Nanobody design against a staphylococcal DUF2922 protein

The target was a DUF2922 domain-containing protein from Staphylococcus.

Target sequence: MSKTLELIFLNAANKPVKLQIPDLTQDVSEESARNAMNTLLETNALNPTAGKPVAVKSAQIIEKETHIIF

Starting nanobody, numbered sequentially along the chain: DVQLQESGGGSVQAGGSLTLSCTASGLNSSFIGIGWYRQAPGKERELIATIFSGGRTYYKDSVQGRFIITRDNTGDNTKSTVTLQMNRLKPEDTAVYYCNTRDFNTDKETWGQGTRVTVSS

Modelled complex:
């Protein structure tokens, strides 16, 4: 089972900008996710091709489980 | 349905100030940011400022330090008033000003009707 943390920001035009952190090994609380996202915005650490993020939208965990049939 | 209504446009001499208002209704949690755009004659509509429900703001470089966007909620989560205080106005600020929001679930934009600002030299 693999877990990816997806952080979803909004750019200045209200469009989503997504950052994925693969291979998550620990649970993520709402508080820790919000704090990390706000820190990323405050430090201007992100320069994605989709446009600079300006605001926090949401965070989610994506789980993938593969069951081999044969 | 989301509805946006601008007001406050008018004529002013260079160096003056104007305050624009955008009254929004029909909002829900899918509408996080409300932005101001402007369109000068013969030019494309451009984003100049955005304010988000969390209080974060964006300003285009050409208006940074002169324009102030604020958001005032009435305690009704379906309504909001967004204000654009425009100071030290220049003739280059002459345009029709529009407020806008986007439903982040459907990607549908909603625009106001526009309010005209004329800055004479």
């Amino acid at each position: 089972m693999s877990k990816t943390l997806e952080l979803i920001f909004l750019n200045a035009a209200n469009k989503p900008v997504k950052l994925q952190i693969p291979d998550l090994t620990q649970d993520v609380s709402e508080e820790s996710a919000r704090n990390a996202m706000n820190t990323l915005l405050e430090t201007n650490a992100l320069n994605p091709t989709a446009g600079k993020p300006v605001a926090v939208k949401s965070a989610q965990i994506i789980e993938k489980e593969t069951h081999i049939i044969f | 349905d989301v509805q946006l209504q601008e007001s406050g446009g008018g004529s002013v001499q260079a160096g003056g100030s104007l305050t624009l208002s955008c009254t929004a209704s029909g909002l829900n949690s899918s509408f996080i940011g409300i932005g101001w755009y402007r369109q000068a004659p013969g030019k494309e509509r451009e984003l100049i400022a955005t304010i988000f429900s969390g209080g974060r703001t964006y300003y285009k470089d050409s208006v940074q330090g002169r324009f102030i966007i604020t958001r005032d909620n009435t305690g009704d989560n379906t309504k909001s008033t967004v204000t654009l205080q425009m100071n030290r106005l220049k003739p280059e600020d002459t345009a029709v000003y529009y407020c806008n929001t986007r439903d982040f679930n459907t990607d549908k934009e909603t625009w106001g009707q526009g309010t005209r600002v004329t800055v004479s030299s």

All structures and binding effects were computed, not measured.

Candidate 1 carried Thr50→Phe, and with it the binder's predicted hold on the target loosened relative to the starting design, the initial reference. Thr50, in CDR2, had hydrogen-bonded to the backbone of target Ala12. The variant could not be placed reliably, but phenylalanine's bulk and lack of a hydroxyl were plausible causes.

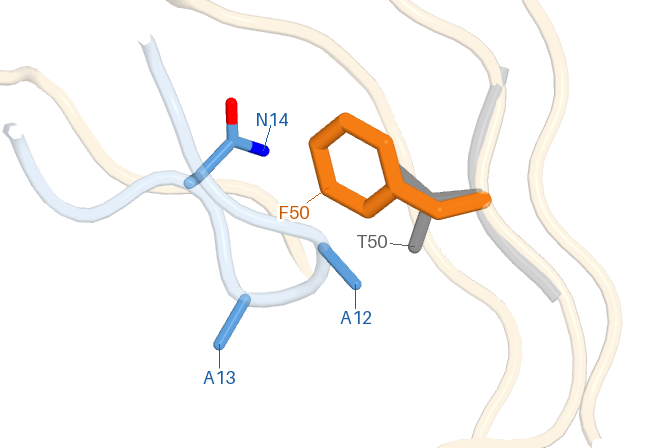
Thr50→Phe is overlaid on the reference pose, with the old side chain gray, the new one orange and target Ala12, Ala13 and Asn14 blue. The close-ups each come from a single predicted structure, whose polar contacts are dashed; the text follows the consensus of the predictions, so the two can differ.

Under Thr57→Phe/Arg102→Phe/Phe104→Arg, candidate 2, predicted binding was worse. Binder Thr57 had only grazed target Val54. In CDR3, Arg102 had hydrogen-bonded to the backbone of target Ala13 and lain against Asn14 and Lys15, while binder Phe104 had rested on target Lys57. A lost hydrogen bond or a new positive charge beside Lys57 might have hurt, but no dependable structure emerged and the effects could not be separated.

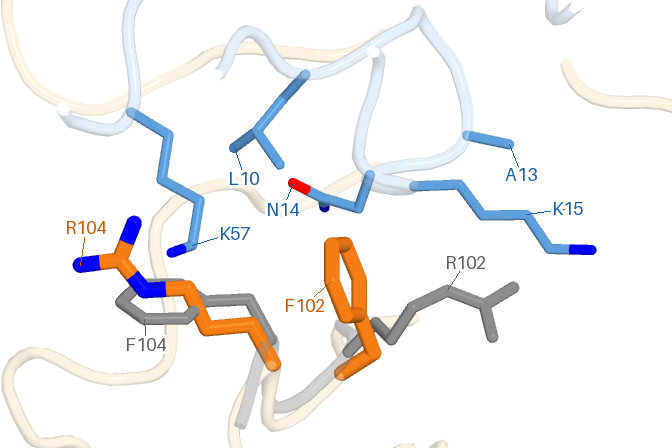
Arg102→Phe/Phe104→Arg is overlaid on the reference pose near target Ala13, Asn14, Lys15 and Lys57.

Candidate 3, Tyr58→Met, seemed in the model to have lower affinity than the reference. The CDR2 tyrosine had covered target Ala12. Methionine's placement was uncertain, but a flexible chain may have been a poor substitute for a flat ring.

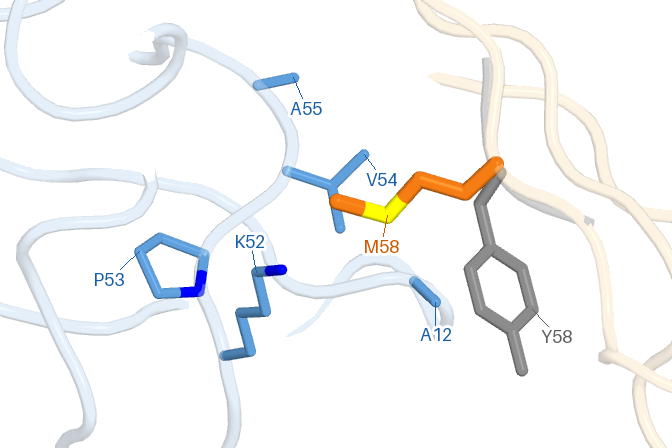
Tyr58→Met is overlaid on the reference pose near target Ala12 and Val54.

Candidate 4, Ser29→Glu/Tyr58→Trp/Phe104→Ile, gained predicted affinity and became the reference. Binder Trp58 kept the contact with target Ala12 and also reached Val54, while binder Ile104 kept target Lys57 and added Leu10. Binder Thr50 now also nestled against target Ala12. Position 29, in CDR1, made no lasting contact as either serine or glutamate. Broader hydrophobic coverage was a likely explanation, although no single mutation could be credited.

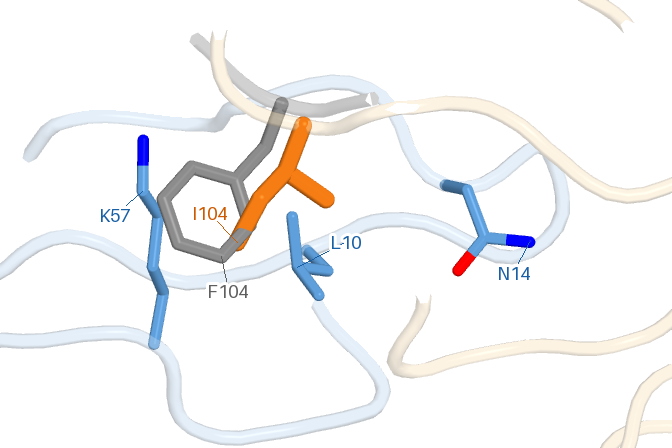
Phe104→Ile is shown with target Leu10, Asn14 and Lys57.

With Gly33→Lys present in candidate 5, the predicted hold loosened greatly. Gly33, in CDR1, had made a backbone hydrogen bond to target Asn14. The model gave no trustworthy arrangement for the variant, but such a close backbone approach probably left little room for a long side chain.

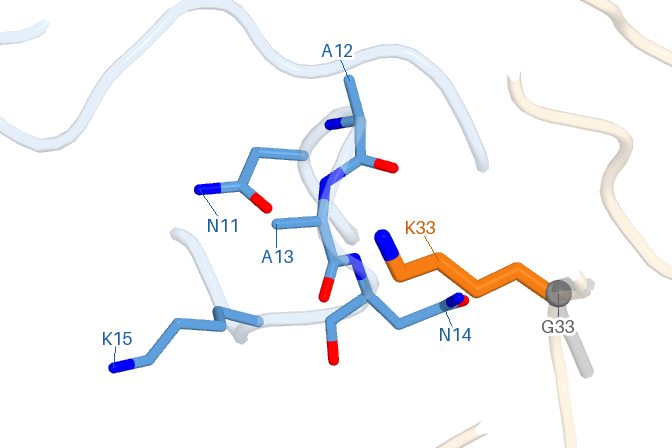
Gly33→Lys is overlaid on the reference pose beside target Asn11 through Lys15.

Under Gly33→Arg, candidate 6, computed binding was much worse. Again no clear binding geometry emerged. Arginine, long and positive like lysine, could have disrupted the bond to target Asn14 through either size or charge.

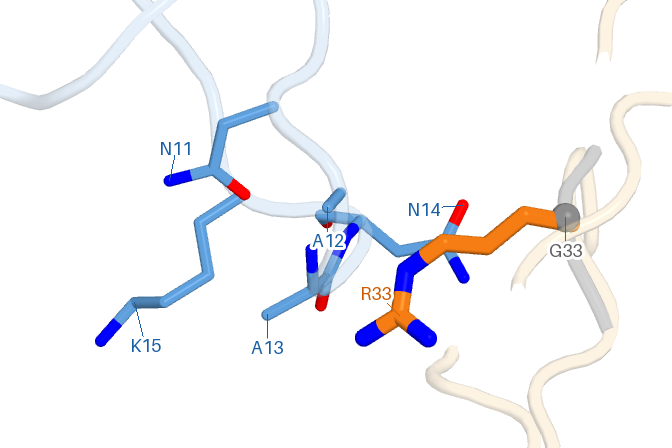
Gly33→Arg is overlaid on the reference pose beside target Asn11 through Lys15.

Candidate 7, Gly33→Gln, appeared to have far lower predicted affinity than the reference. It too could not be positioned with confidence. Because glutamine is neutral, charge alone could not explain all three losses. Crowding near target Asn14, or a backbone shape that favored glycine, fitted better.

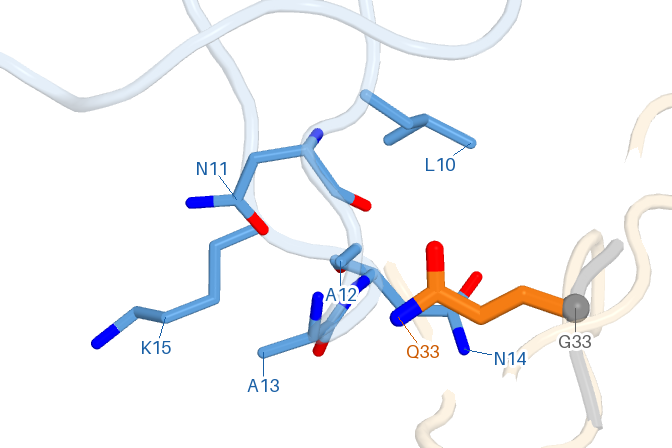
Gly33→Gln is overlaid on the reference pose beside target Leu10 through Lys15.

Candidate 8, Asp107→Glu, kept about the same predicted affinity and was not carried forward. The CDR3 aspartate had brushed target Lys15, and the glutamate brushed Pro16 instead. Lengthening an acid at the rim of the interface apparently mattered little.

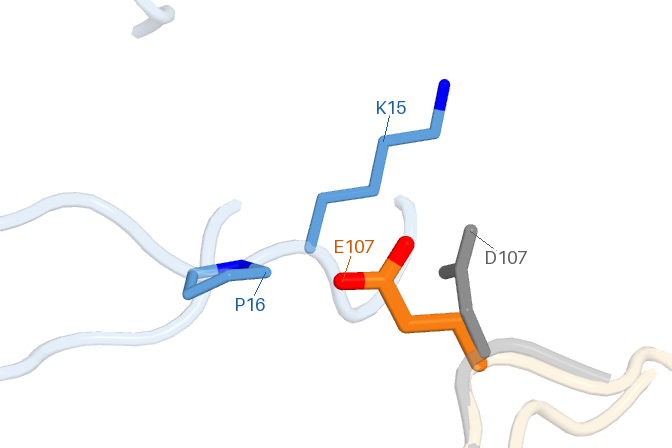
Asp107→Glu is shown with target Lys15 and Pro16.

When Arg102→Tyr was present, in candidate 9, the modelled hold loosened. Tyrosine still lay against target Asn14 and Lys15, and it removed the pairing of positive charges with Lys15, but the hydrogen bond to the Ala13 backbone disappeared. That bond seemed to be worth more than relief from the repulsion.

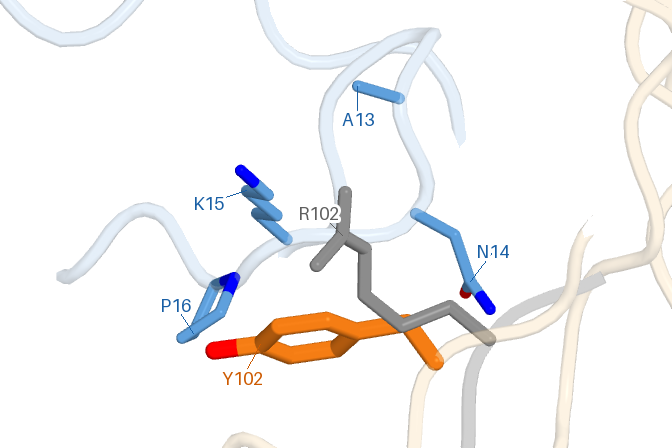
Arg102→Tyr is shown with target Ala13, Asn14, Lys15 and Pro16.

Under Phe52→Asn, candidate 10, predicted binding was far worse. The CDR2 phenylalanine had covered a hydrophobic patch formed by target Leu10, Val54 and Ala55. The new contacts could not be established, but a small polar amide presumably could not replace the ring on that surface.

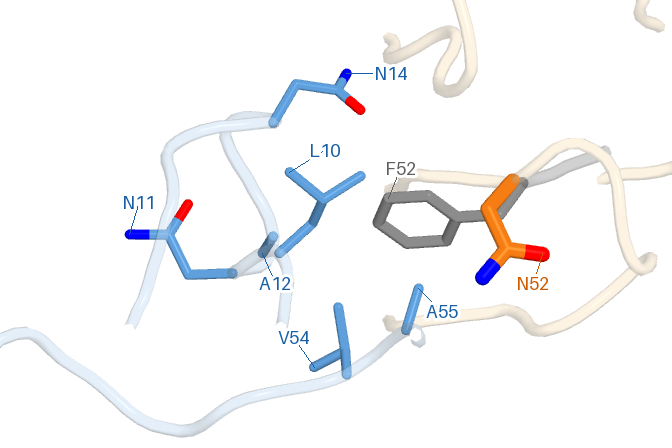
Phe52→Asn is overlaid on the reference pose near target Leu10, Val54 and Ala55.

For candidate 11, Trp58→Leu, the computed affinity was much lower than that of the reference. Tryptophan had spanned target Ala12 and Val54, whereas leucine's position remained unresolved. Together with the earlier methionine result, this suggested that the site needed a broad aromatic face as well as hydrophobicity.

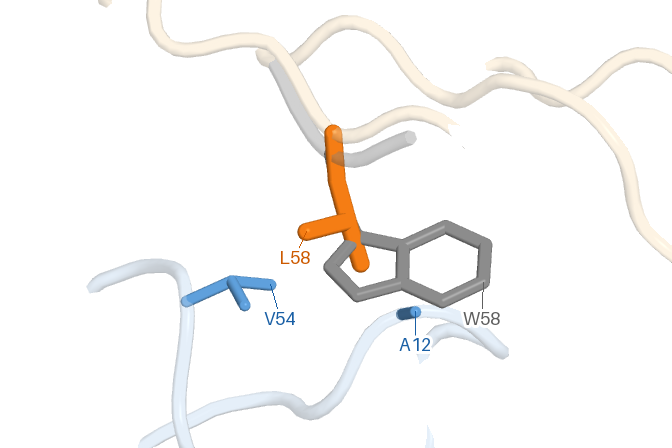
Trp58→Leu is shown with target Ala12 and Val54.

Candidate 12, Asn105→Asp, roughly retained its predicted affinity, so the reference stayed unchanged. Both versions of this CDR3 residue only skimmed target Lys57, and the added negative charge formed no salt bridge. Binder Arg102 gained a backbone hydrogen bond to target Asn14, without evident benefit.

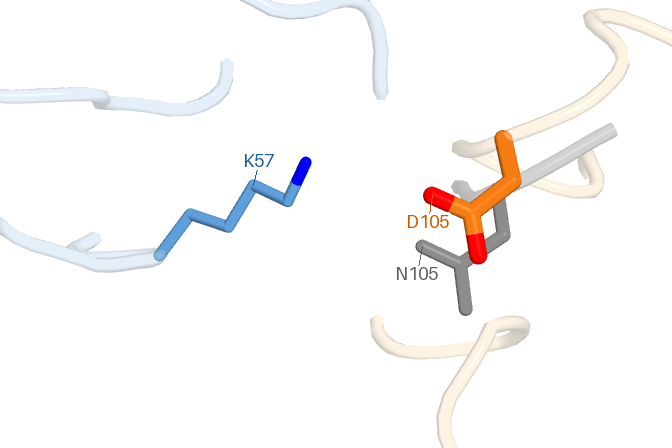
Asn105→Asp is shown with target Lys57.

With Ile34→Pro/Phe52→Ile/Asp107→Ile in candidate 13, the hold was predicted to loosen sharply. Binder Ile34 and Asp107 had made only glancing contacts, with target Asn14 and Lys15 respectively, whereas Phe52 had occupied the hydrophobic patch. No reliable complex was obtained. Losing the ring could have hurt, as could a proline distorting the backbone beside binder Gly33, but neither effect was isolated.

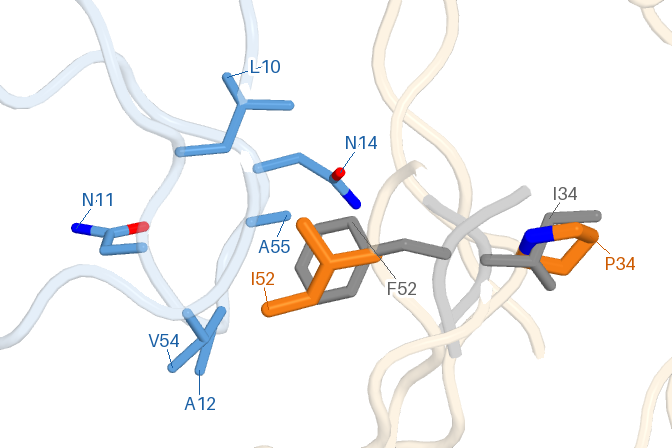
Ile34→Pro/Phe52→Ile is overlaid on the reference pose near target Leu10, Asn14, Val54 and Ala55.

Under Arg56→Ile, candidate 14, modelled binding was much worse. The CDR2 arginine had leaned on Leu41 in a target helix and formed a salt bridge with target Glu42. The variant's geometry was uncertain, but isoleucine probably lacked the reach and polar tip needed there.

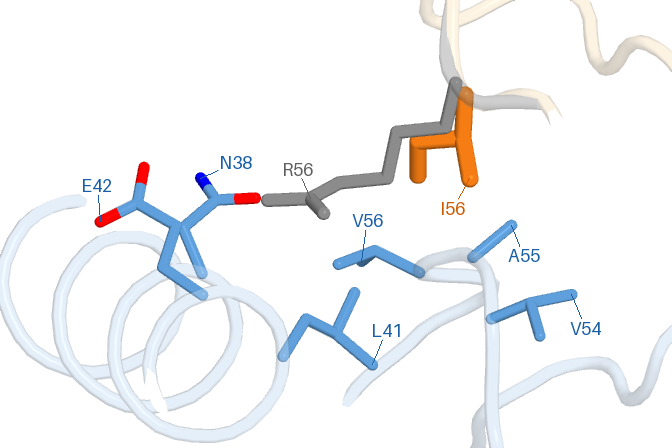
Arg56→Ile is overlaid on the reference pose near target Asn38, Leu41 and Glu42.

Candidate 15, Ile32→Gly, seemed by prediction to have higher affinity than the reference, and replaced it. The CDR1 isoleucine had rested on target Leu10, whereas glycine only lightly touched Leu10, Asn14 and Lys57. Binder Glu29 gained a backbone hydrogen bond to target Lys57, so removing the side chain may have let the loop settle more favorably. Binder Arg56 meanwhile lost its salt bridge with target Glu42, suggesting that its value did not rest on that charge pair alone.

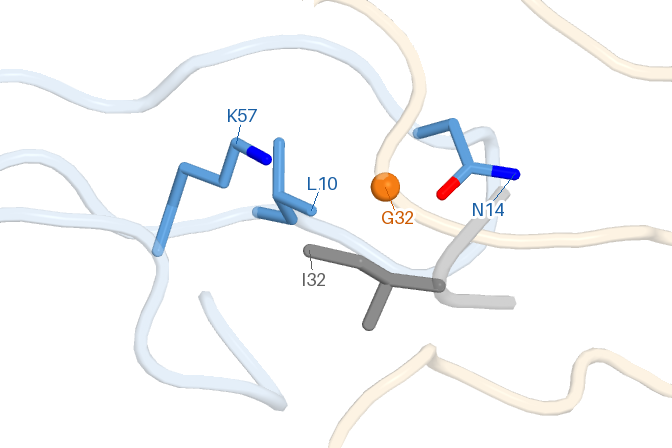
Ile32→Gly is shown with target Leu10, Asn14 and Lys57.

Candidate 16, Gly54→Glu, gained predicted affinity and became the reference. The CDR2 glycine had made no persistent contact, while glutamate lay against target Ala55 and hydrogen-bonded to the backbone of Val56. This new attachment to a target strand apparently outweighed the loss of packing between binder Thr50 and target Ala12.

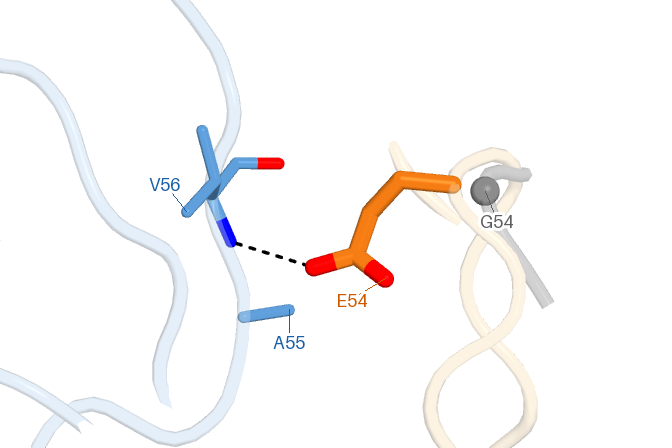
Gly54→Glu is shown with target Ala55 and Val56.

The best design overall was candidate 16, which carried Ser29→Glu/Ile32→Gly/Gly54→Glu/Tyr58→Trp/Phe104→Ile. It was predicted to bind far better than the starting nanobody, with moderate confidence in the modelled interface.

Final sequence: DVQLQESGGGSVQAGGSLTLSCTASGLNESFGGIGWYRQAPGKERELIATIFSEGRTWYKDSVQGRFIITRDNTGDNTKSTVTLQMNRLKPEDTAVYYCNTRDINTDKETWGQGTRVTVSS

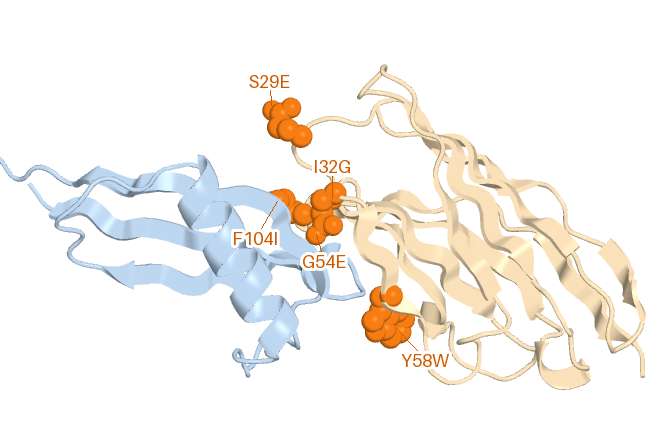
The final complex is shown with the target pale blue, the binder pale orange and the mutated side chains as orange spheres.

The predictions favored a binder that covered the target's nonpolar Leu10, Ala12, Val54 and Ala55. Aromatic rings at binder positions 52 and 58 suited this surface, with phenylalanine and tryptophan in the best design. They were flanked by binder Ile104 on target Leu10 and Lys57, and by framework Leu47, never varied, on target Ala12 and Ala13.

Around that patch, the predictions favored hydrogen bonds to the target backbone: from a small hydroxyl side chain at binder position 50 to Ala12, from arginine at 102 to Ala13, and from glutamate at 54 to Val56. A long, polar arginine suited position 56, where it finally hydrogen-bonded to target Asn38 and lay against Leu41 and Ala55. CDR1 did best with glycines at 32 and 33, using its own backbone to bond target Lys57 from positions 29 and 31, and target Asn14 from position 33.

The changes to avoid, by these predictions, were long side chains at binder position 33, a bulky ring at 50, loss of the rings at 52 or 58, a short hydrophobic residue at 56 and an aromatic replacement at 102. Conservative mutations at the peripheral positions 105 and 107 offered no clear predicted gain.